The target was a PAS domain S-box protein from Halomonas, or possibly a single domain of it. The site was a largely hydrophobic surface of β-strands, bordered by helices and loops, and the starting design was a helical minibinder of 67 residues.

Target sequence: MARLQAGDARFRAMLEGLPNIAVQGYDRQRRVIFWNEESAKLYGYSEEQAKGRQLEELIIPEAMRSQLVSRHQAWVVEGKPIPAGELVLRHRSGVGVPVYSYHVMLGEASGNPVMFCVDVPLDRKPA

Starting binder: SDIEKKVEQLINIPASEKDKEKAREMAREALKHPELTDEEVYEKLVKKDKKIGRIVFFILYIVKKYN

Predicted complex (target, then binder):
């Protein structure tokens, strides 16, 4: 599965076609390294606008910023995952974006951990 | 294995529990065949179920590339 050159184009086409599935990847410093079309639609930042910017400055409401950074650091250092759940994140315009969010950490053993977040928009207010 | 664990964690992407279970089964089967190329894996997955197969292939690709 390491032979991905031809698969990269197919992979990108598949990501463009996944309905209502916003996917982002963040490096050890929470900088965006992956941002698909659904993420751009959901949060109002294109890939170019999001790439390299920190998660907590981009789509995290100010009130949640310190806790998010602390939880991510605990995951990187101590292996304590951020639980899946309902969140209200922030569009580029400032409007709240209710999502159900899943997280997985990849690459811990390599020293280049990447947190992948998958956000599914909610049709109604979080419970 | 670590790869299987990461793949299963990401399978929460499909919306329904029925789709999640189908995705898990398809991913486990694909992981039994490390000798297959990415294109062969993709073709087998989408032949079984086009929508779920695309999701499973995305998960396998992400885990392989970033883990």
């Amino acid at each position: 599965m390491a032979r991905l050159q031809a698969g990269d184009a197919r992979f990108r086409a598949m990501l463009e076609g996944l309905p209502n599935i916003a996917v982002q990847g963040y490096d050890r410093q929470r900088r965006v390294i992956f941002w698909n079309e659904e993420s751009a639609k959901l949060y109002g930042y294109s890939e170019e606008q999001a790439k390299g910017r920190q998660l907590e400055e981009l789509i995290i409401p100010e009130a949640m910023r310190s806790q998010l950074v602390s939880r991510h650091q605990a995951w990187v250092v101590e292996g304590k995952p951020i639980p899946a759940g309902e969140l209200v994140l922030r569009h580029r315009s400032g409007v709240g974006v209710p999502v159900y969010s899943y997280h997985v950490m990849l690459g811990e053993a390599s020293g280049n951990p990447v947190m992948f977040c998958v956000d599914v928009p909610l049709d109604r207010k979080p419970a | 294995s670590d790869i299987e664990k990461k793949v299963e964690q990401l399978i929460n992407i499909p919306a329904s529990e029925k789709d999640k279970e189908k995705a898990r089964e398809m991913a486990r089967e694909a992981l039994k065949h490390p000798e297959l190329t990415d294109e062969e894996v993709y073709e087998k997955l989408v032949k079984k179920d086009k929508k779920i197969g695309r999701i499973v292939f995305f998960i396998l690709y992400i885990v392989k590339k970033y883990n």

All structures and outcomes described here were computed, not measured, with each design judged at its predicted interface.

## Mutant 1: p.Lys6Tyr

According to the prediction, p.Lys6Tyr bound the target less well than the current lead, which was the starting design. Binder Lys6, in helix 1, had rested against target Val104 and Leu106, hydrogen-bonded to the Met105 backbone and formed a salt bridge with Glu108. The mutant could not be placed reliably. Tyrosine lacks lysine's charge and flexibility, so it probably could not reproduce these interactions.

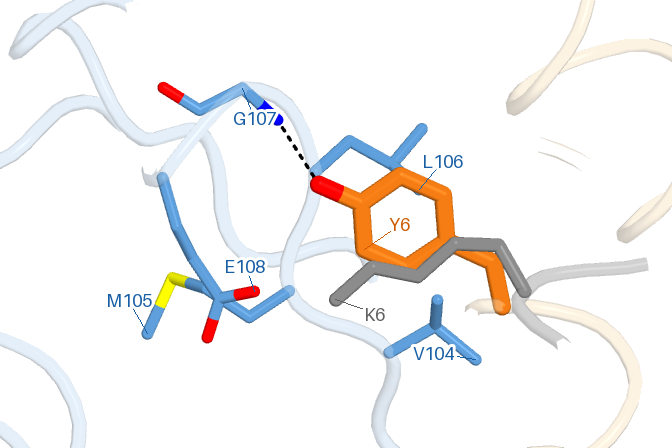
The p.Lys6Tyr substitution beside target residues Val104 to Glu108, with the old side chain gray, the new one orange and the target's residues blue. Each close-up shows one of several predicted models, with close polar atoms joined by dashes; the text counts only contacts that most of the models share.

## Mutant 2: p.Leu10Arg

The p.Leu10Arg substitution likely disfavored complex formation. Binder Leu10, a turn further along helix 1, had lain against target Val104, and with arginine the binding mode became uncertain. Placing a charge against a nonpolar strand costs hydration, a plausible reason for the setback.

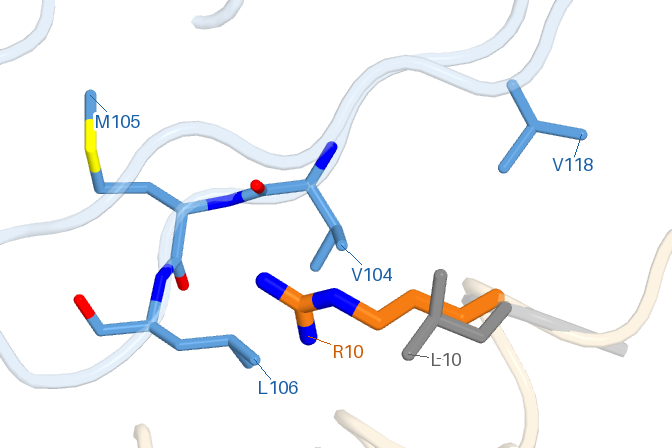
The p.Leu10Arg mutant laid onto the earlier design's pose, near target Val104, Met105, Leu106 and Val118.

## Mutant 3: p.Val41Ala

Judged against the current lead, p.Val41Ala conferred improved predicted binding. Neither valine nor alanine at this helix 3 position made steady contact with the target, but nearby binder Glu39 gained a salt bridge with target Arg10. The smaller side chain may have let the helix settle differently, an indirect effect. This mutant became the current lead.

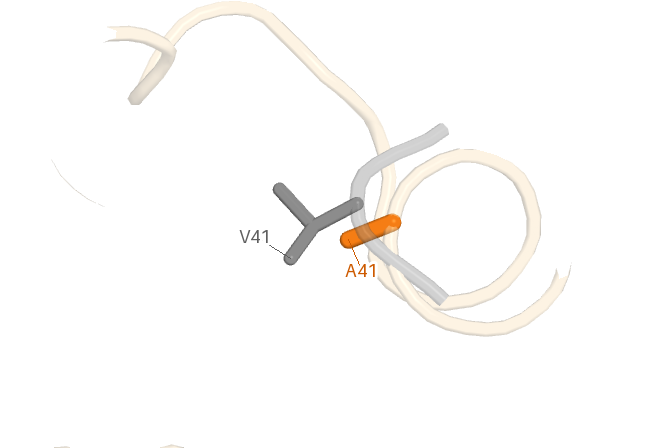
The p.Val41Ala substitution, with no target residue close enough to be drawn.

## Mutant 4: p.Tyr42Phe

After p.Tyr42Phe, modelled binding deteriorated sharply. Binder Tyr42, in helix 3, had leaned on target Met14, whereas the mutant had no dependable placement. Only a hydroxyl was removed, and it had no identified hydrogen bond to the target, so the contacts did not explain the loss.

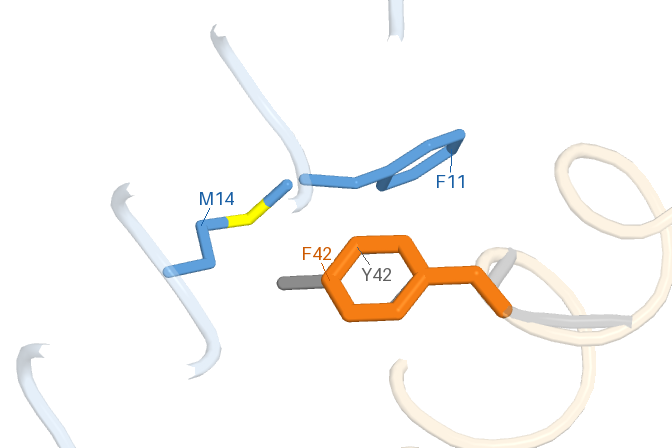
The p.Tyr42Phe mutant laid onto the earlier design's pose, beside target Phe11 and Met14.

## Mutant 5: p.Tyr42Phe, p.Glu43Ser and p.Ile62Leu

The mutant combining p.Tyr42Phe, p.Glu43Ser and p.Ile62Leu was predicted to bind far worse than the current lead. Binder Tyr42 had touched target Met14, Glu43 had no lasting contact, and Ile62 in helix 4 had met target Phe116. No convincing complex emerged. Since p.Tyr42Phe alone had caused a similar drop, the result revealed little about the other substitutions.

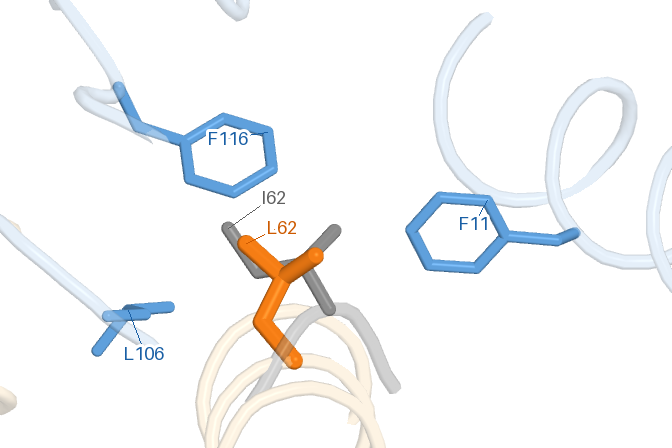
The p.Ile62Leu substitution near target Phe11, Leu106 and Phe116.

## Mutant 6: p.Ile62Leu

On its own, p.Ile62Leu likely left complex formation about the same. Leucine kept isoleucine's contact with target Phe116 and also reached Phe34. These aromatic residues apparently accepted either aliphatic shape, and the extra contact brought no clear benefit. Ile62 was retained.

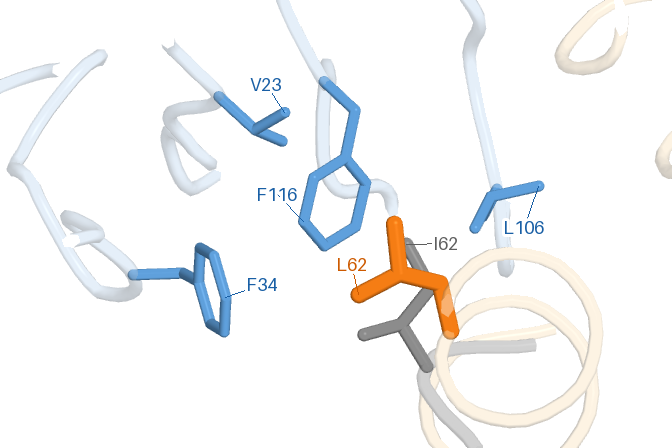
The p.Ile62Leu substitution among target Val23, Phe34, Leu106 and Phe116.

## Mutant 7: p.Arg54Ile

Relative to the current lead, p.Arg54Ile conferred greatly diminished binding in the model. Binder Arg54, in helix 4, had lain along target Leu18, and the mutant's position on the target was unresolved. Arginine can offer its hydrocarbon stem to a leucine while keeping its charged tip in water, which short, branched isoleucine cannot imitate. That difference may have mattered here.

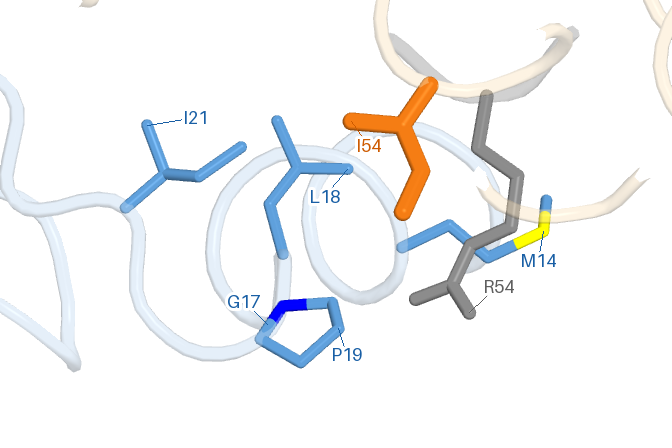
The p.Arg54Ile mutant laid onto the earlier design's pose, near target Met14, Leu18, Pro19 and Ile21.

## Mutant 8: p.Asn12Leu, p.Phe58Trp and p.Asn67Leu

With p.Asn12Leu, p.Phe58Trp and p.Asn67Leu together, predicted binding fell steeply. Binder Asn12, in helix 1, had touched target Tyr102 and hydrogen-bonded to it through its own backbone. Phe58, in helix 4, had nestled among target Leu15, Leu18, Val23 and Phe34, while the terminal Asn67 had touched Leu106 and hydrogen-bonded to the Gly107 backbone. The mutant yielded no trustworthy arrangement. Tryptophan may have crowded the pocket, and leucine lacks asparagine's amide, but the effects could not be separated.

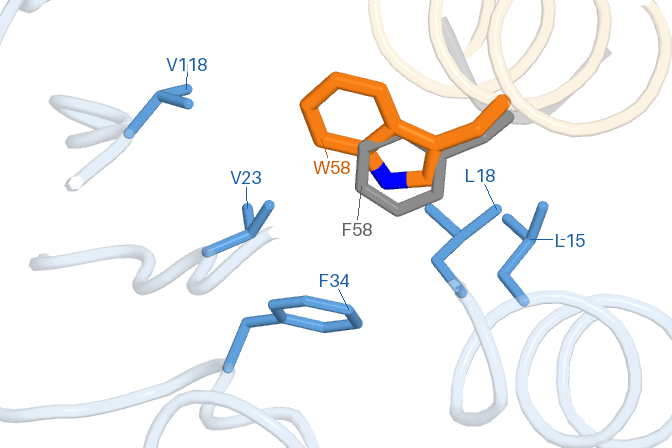
The p.Phe58Trp substitution among target Leu15, Leu18, Val23, Phe34 and Val118.

## Mutant 9: p.Asp38Asn, p.Glu39Met and p.Phe58Ile

According to the prediction, the mutant carrying p.Asp38Asn, p.Glu39Met and p.Phe58Ile bound much more weakly than the current lead. In helix 3, binder Asp38 had only grazed target Phe11, while Glu39 had rested on it and paired with Arg10. The mutant could not be docked with confidence. Methionine cannot form that salt bridge, and isoleucine might underfill the hydrophobic pocket occupied by binder Phe58, though neither was tested alone.

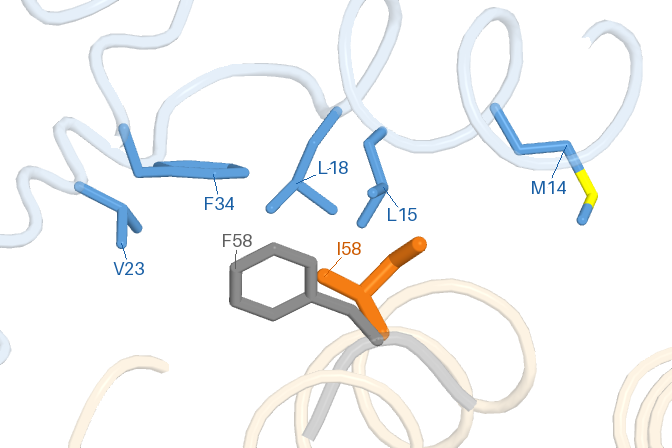
The p.Phe58Ile substitution near target Met14, Leu15, Leu18, Val23 and Phe34.

## Mutant 10: p.Glu43Ser

The p.Glu43Ser substitution likely disfavored complex formation. Neither side chain at this helix 3 position steadily touched the target. Elsewhere, target Phe11 lost its contact with binder Glu39 and gained one with Tyr61. Serine supports helices less well than glutamate and may have shifted the local structure. Glu43 stayed.

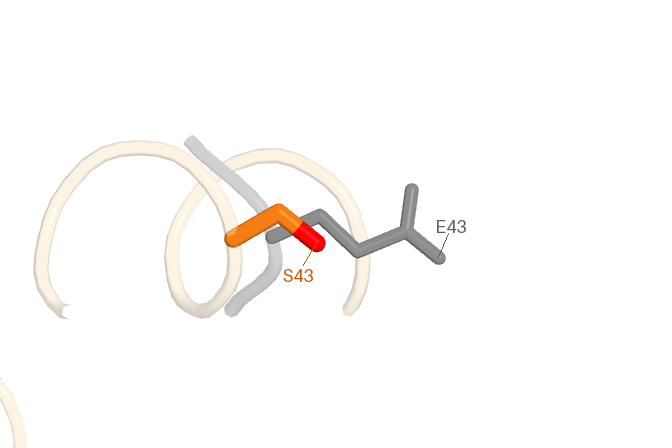
The p.Glu43Ser substitution, with no target residue within drawing range.

## Mutant 11: p.Lys5Asp

Compared with the current lead, p.Lys5Asp conferred essentially no change in computed binding. Position 5, in binder helix 1, had no persistent target contact before or after, which probably explained why reversing its charge was tolerated. The substitution was not carried forward.

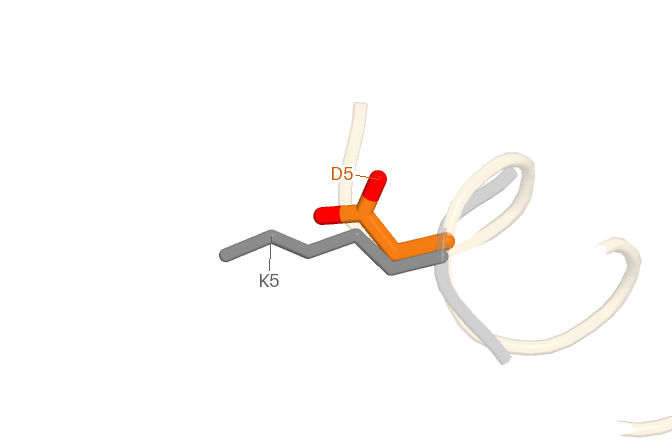
The p.Lys5Asp substitution, with no target residue near enough to appear.

## Mutant 12: p.Phe58Ile, p.Tyr61Gln and p.Lys64Met

After p.Phe58Ile, p.Tyr61Gln and p.Lys64Met, all in helix 4, modelled binding deteriorated severely. Binder Phe58 had occupied the pocket containing target Leu15, Tyr61 had also touched Leu15, and Lys64 had no steady partner. The mutant's binding mode was unclear. Removing both aromatic rings plausibly thinned the hydrophobic packing, although no single substitution could be blamed.

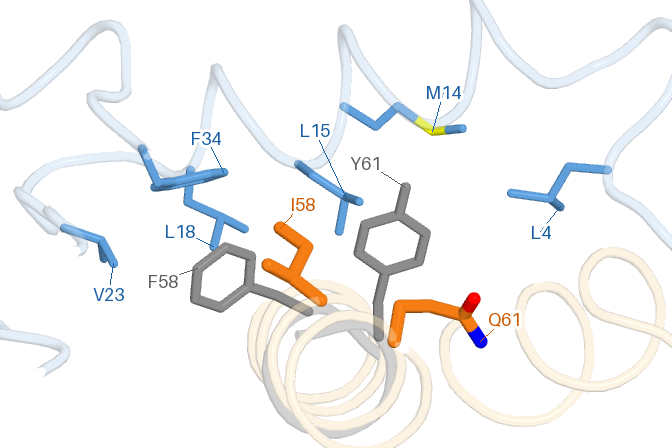
The p.Phe58Ile and p.Tyr61Gln substitutions laid onto the earlier design's pose, near target Leu4, Leu15, Leu18, Val23 and Phe34.

## Mutant 13: p.Leu36Asn, p.Glu39Asn and p.Arg54Lys

The mutant with p.Leu36Asn, p.Glu39Asn and p.Arg54Lys was predicted to bind far less well than the current lead. Binder Leu36, in a loop, had no regular target contact, whereas Glu39 had engaged target Arg10 and Phe11, and Arg54 had met Leu18. No reliable complex was obtained. Keeping a positive charge at position 54 did not preserve the interface in this combination, but losing the Glu39 salt bridge could also have contributed.

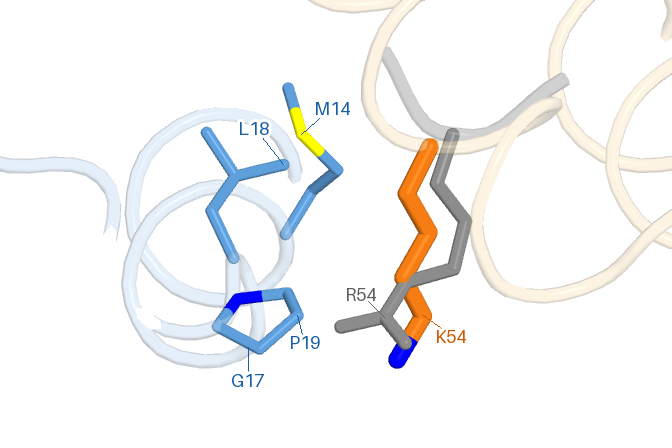
The p.Arg54Lys substitution beside target Met14, Gly17, Leu18 and Pro19.

## Mutant 14: p.Ile55Met

The p.Ile55Met substitution likely left complex formation largely unaffected. Binder Ile55, in helix 4, had touched target Ile21, while methionine found no steady partner. That contact therefore seemed to contribute little. The current lead kept its isoleucine.

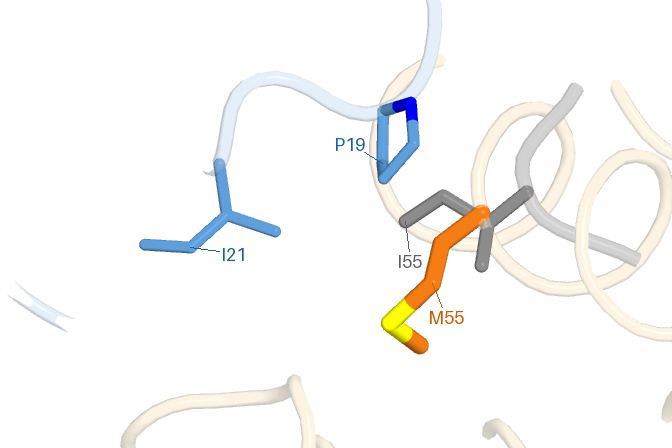
The p.Ile55Met substitution near target Pro19 and Ile21.

## Mutant 15: p.Asn67Val

Judged against the current lead, p.Asn67Val conferred much weaker predicted binding. Binder Asn67 had touched target Leu106 and hydrogen-bonded to the Gly107 backbone, and with valine the placement became doubtful. Valine's side chain cannot form hydrogen bonds, suggesting that this loop called for a polar partner. The poor showing of the earlier combination containing p.Asn67Leu was consistent with that reading.

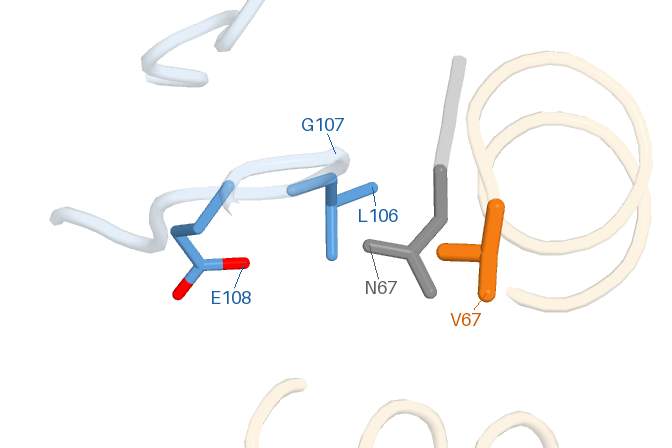
The p.Asn67Val substitution beside target Leu106, Gly107 and Glu108.

## Mutant 16: p.Pro14Leu, p.Leu36Asp and p.Tyr42Phe

With p.Pro14Leu, p.Leu36Asp and p.Tyr42Phe together, predicted binding improved greatly. In helix 1, binder Pro14 had touched target Tyr100, Tyr102 and Val120, whereas Leu14 settled against Val118. Binder Phe42 kept the contact with target Met14 and added Phe11, while position 36 still had no steady partner. Elsewhere, target Tyr102 exchanged its packing with binder Asn12 for Ile13, binder Ile62 reached target Leu106, and the salt bridge from binder Glu39 to target Arg10 disappeared.

Replacing proline may have relaxed helix 1 and helped the binder reseat, but the credit belonged to the combination. Notably, p.Tyr42Phe had been strongly unfavorable alone, so its effect appeared to depend on the accompanying substitutions. This mutant became the current lead.

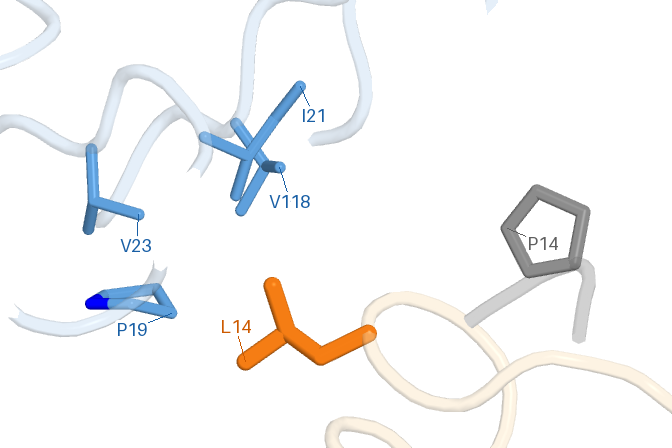
The p.Pro14Leu substitution, with the old binder laid onto the new pose, near target Pro19, Ile21, Val23 and Val118.

## The resulting design

The best design overall carried p.Pro14Leu, p.Leu36Asp, p.Val41Ala and p.Tyr42Phe. It was predicted to bind far better than the starting design, with a confidently modelled interface.

Final binder: SDIEKKVEQLINILASEKDKEKAREMAREALKHPEDTDEEAFEKLVKKDKKIGRIVFFILYIVKKYN

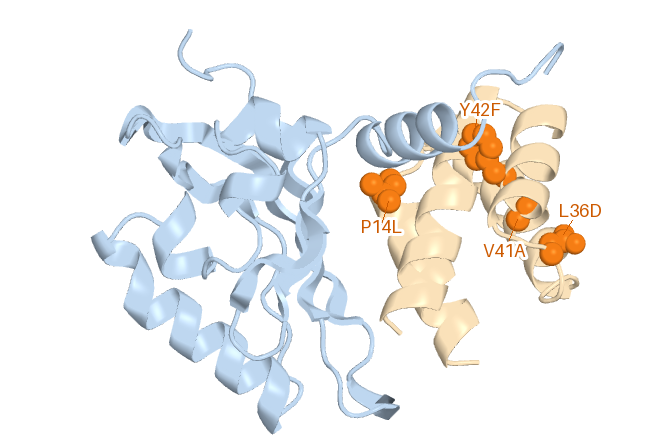
The whole final complex, with the target pale blue, the binder pale orange and the side chains that differ from the start as orange spheres.

## What the predictions favored

The predictions favored a broad hydrophobic interface with polar anchors at its edge. In helix 1, aliphatic side chains at binder positions 10, 13 and 14 covered target Val104, Tyr102 and Val118, with Gln9 also against Val104. In helix 4, aromatic rings did much of the packing: Phe57 met target Phe11 and Leu15, Phe58 sat among Leu18, Pro19, Val23 and Phe34, and Tyr66 covered Ile33, Leu106, Val114 and Phe116. Position 62 accepted isoleucine or leucine against target Phe116. Binder Phe42 lay on target Phe11 and Met14, but was favored only alongside Leu14 and Asp36.

The preferred polar residues were binder Lys6 for the target's Met105 backbone and Glu108, Asn67 for the Gly107 backbone, and the long Arg54 beside Leu18. Away from the interface, alanine was favored over valine at position 41, and glutamate over serine at 43.

The predictions argued against a positive charge at position 10, tyrosine at 6, isoleucine at 54 and a hydrophobic residue at 67. Replacing Phe58 also looked risky, although that was tested only in combinations.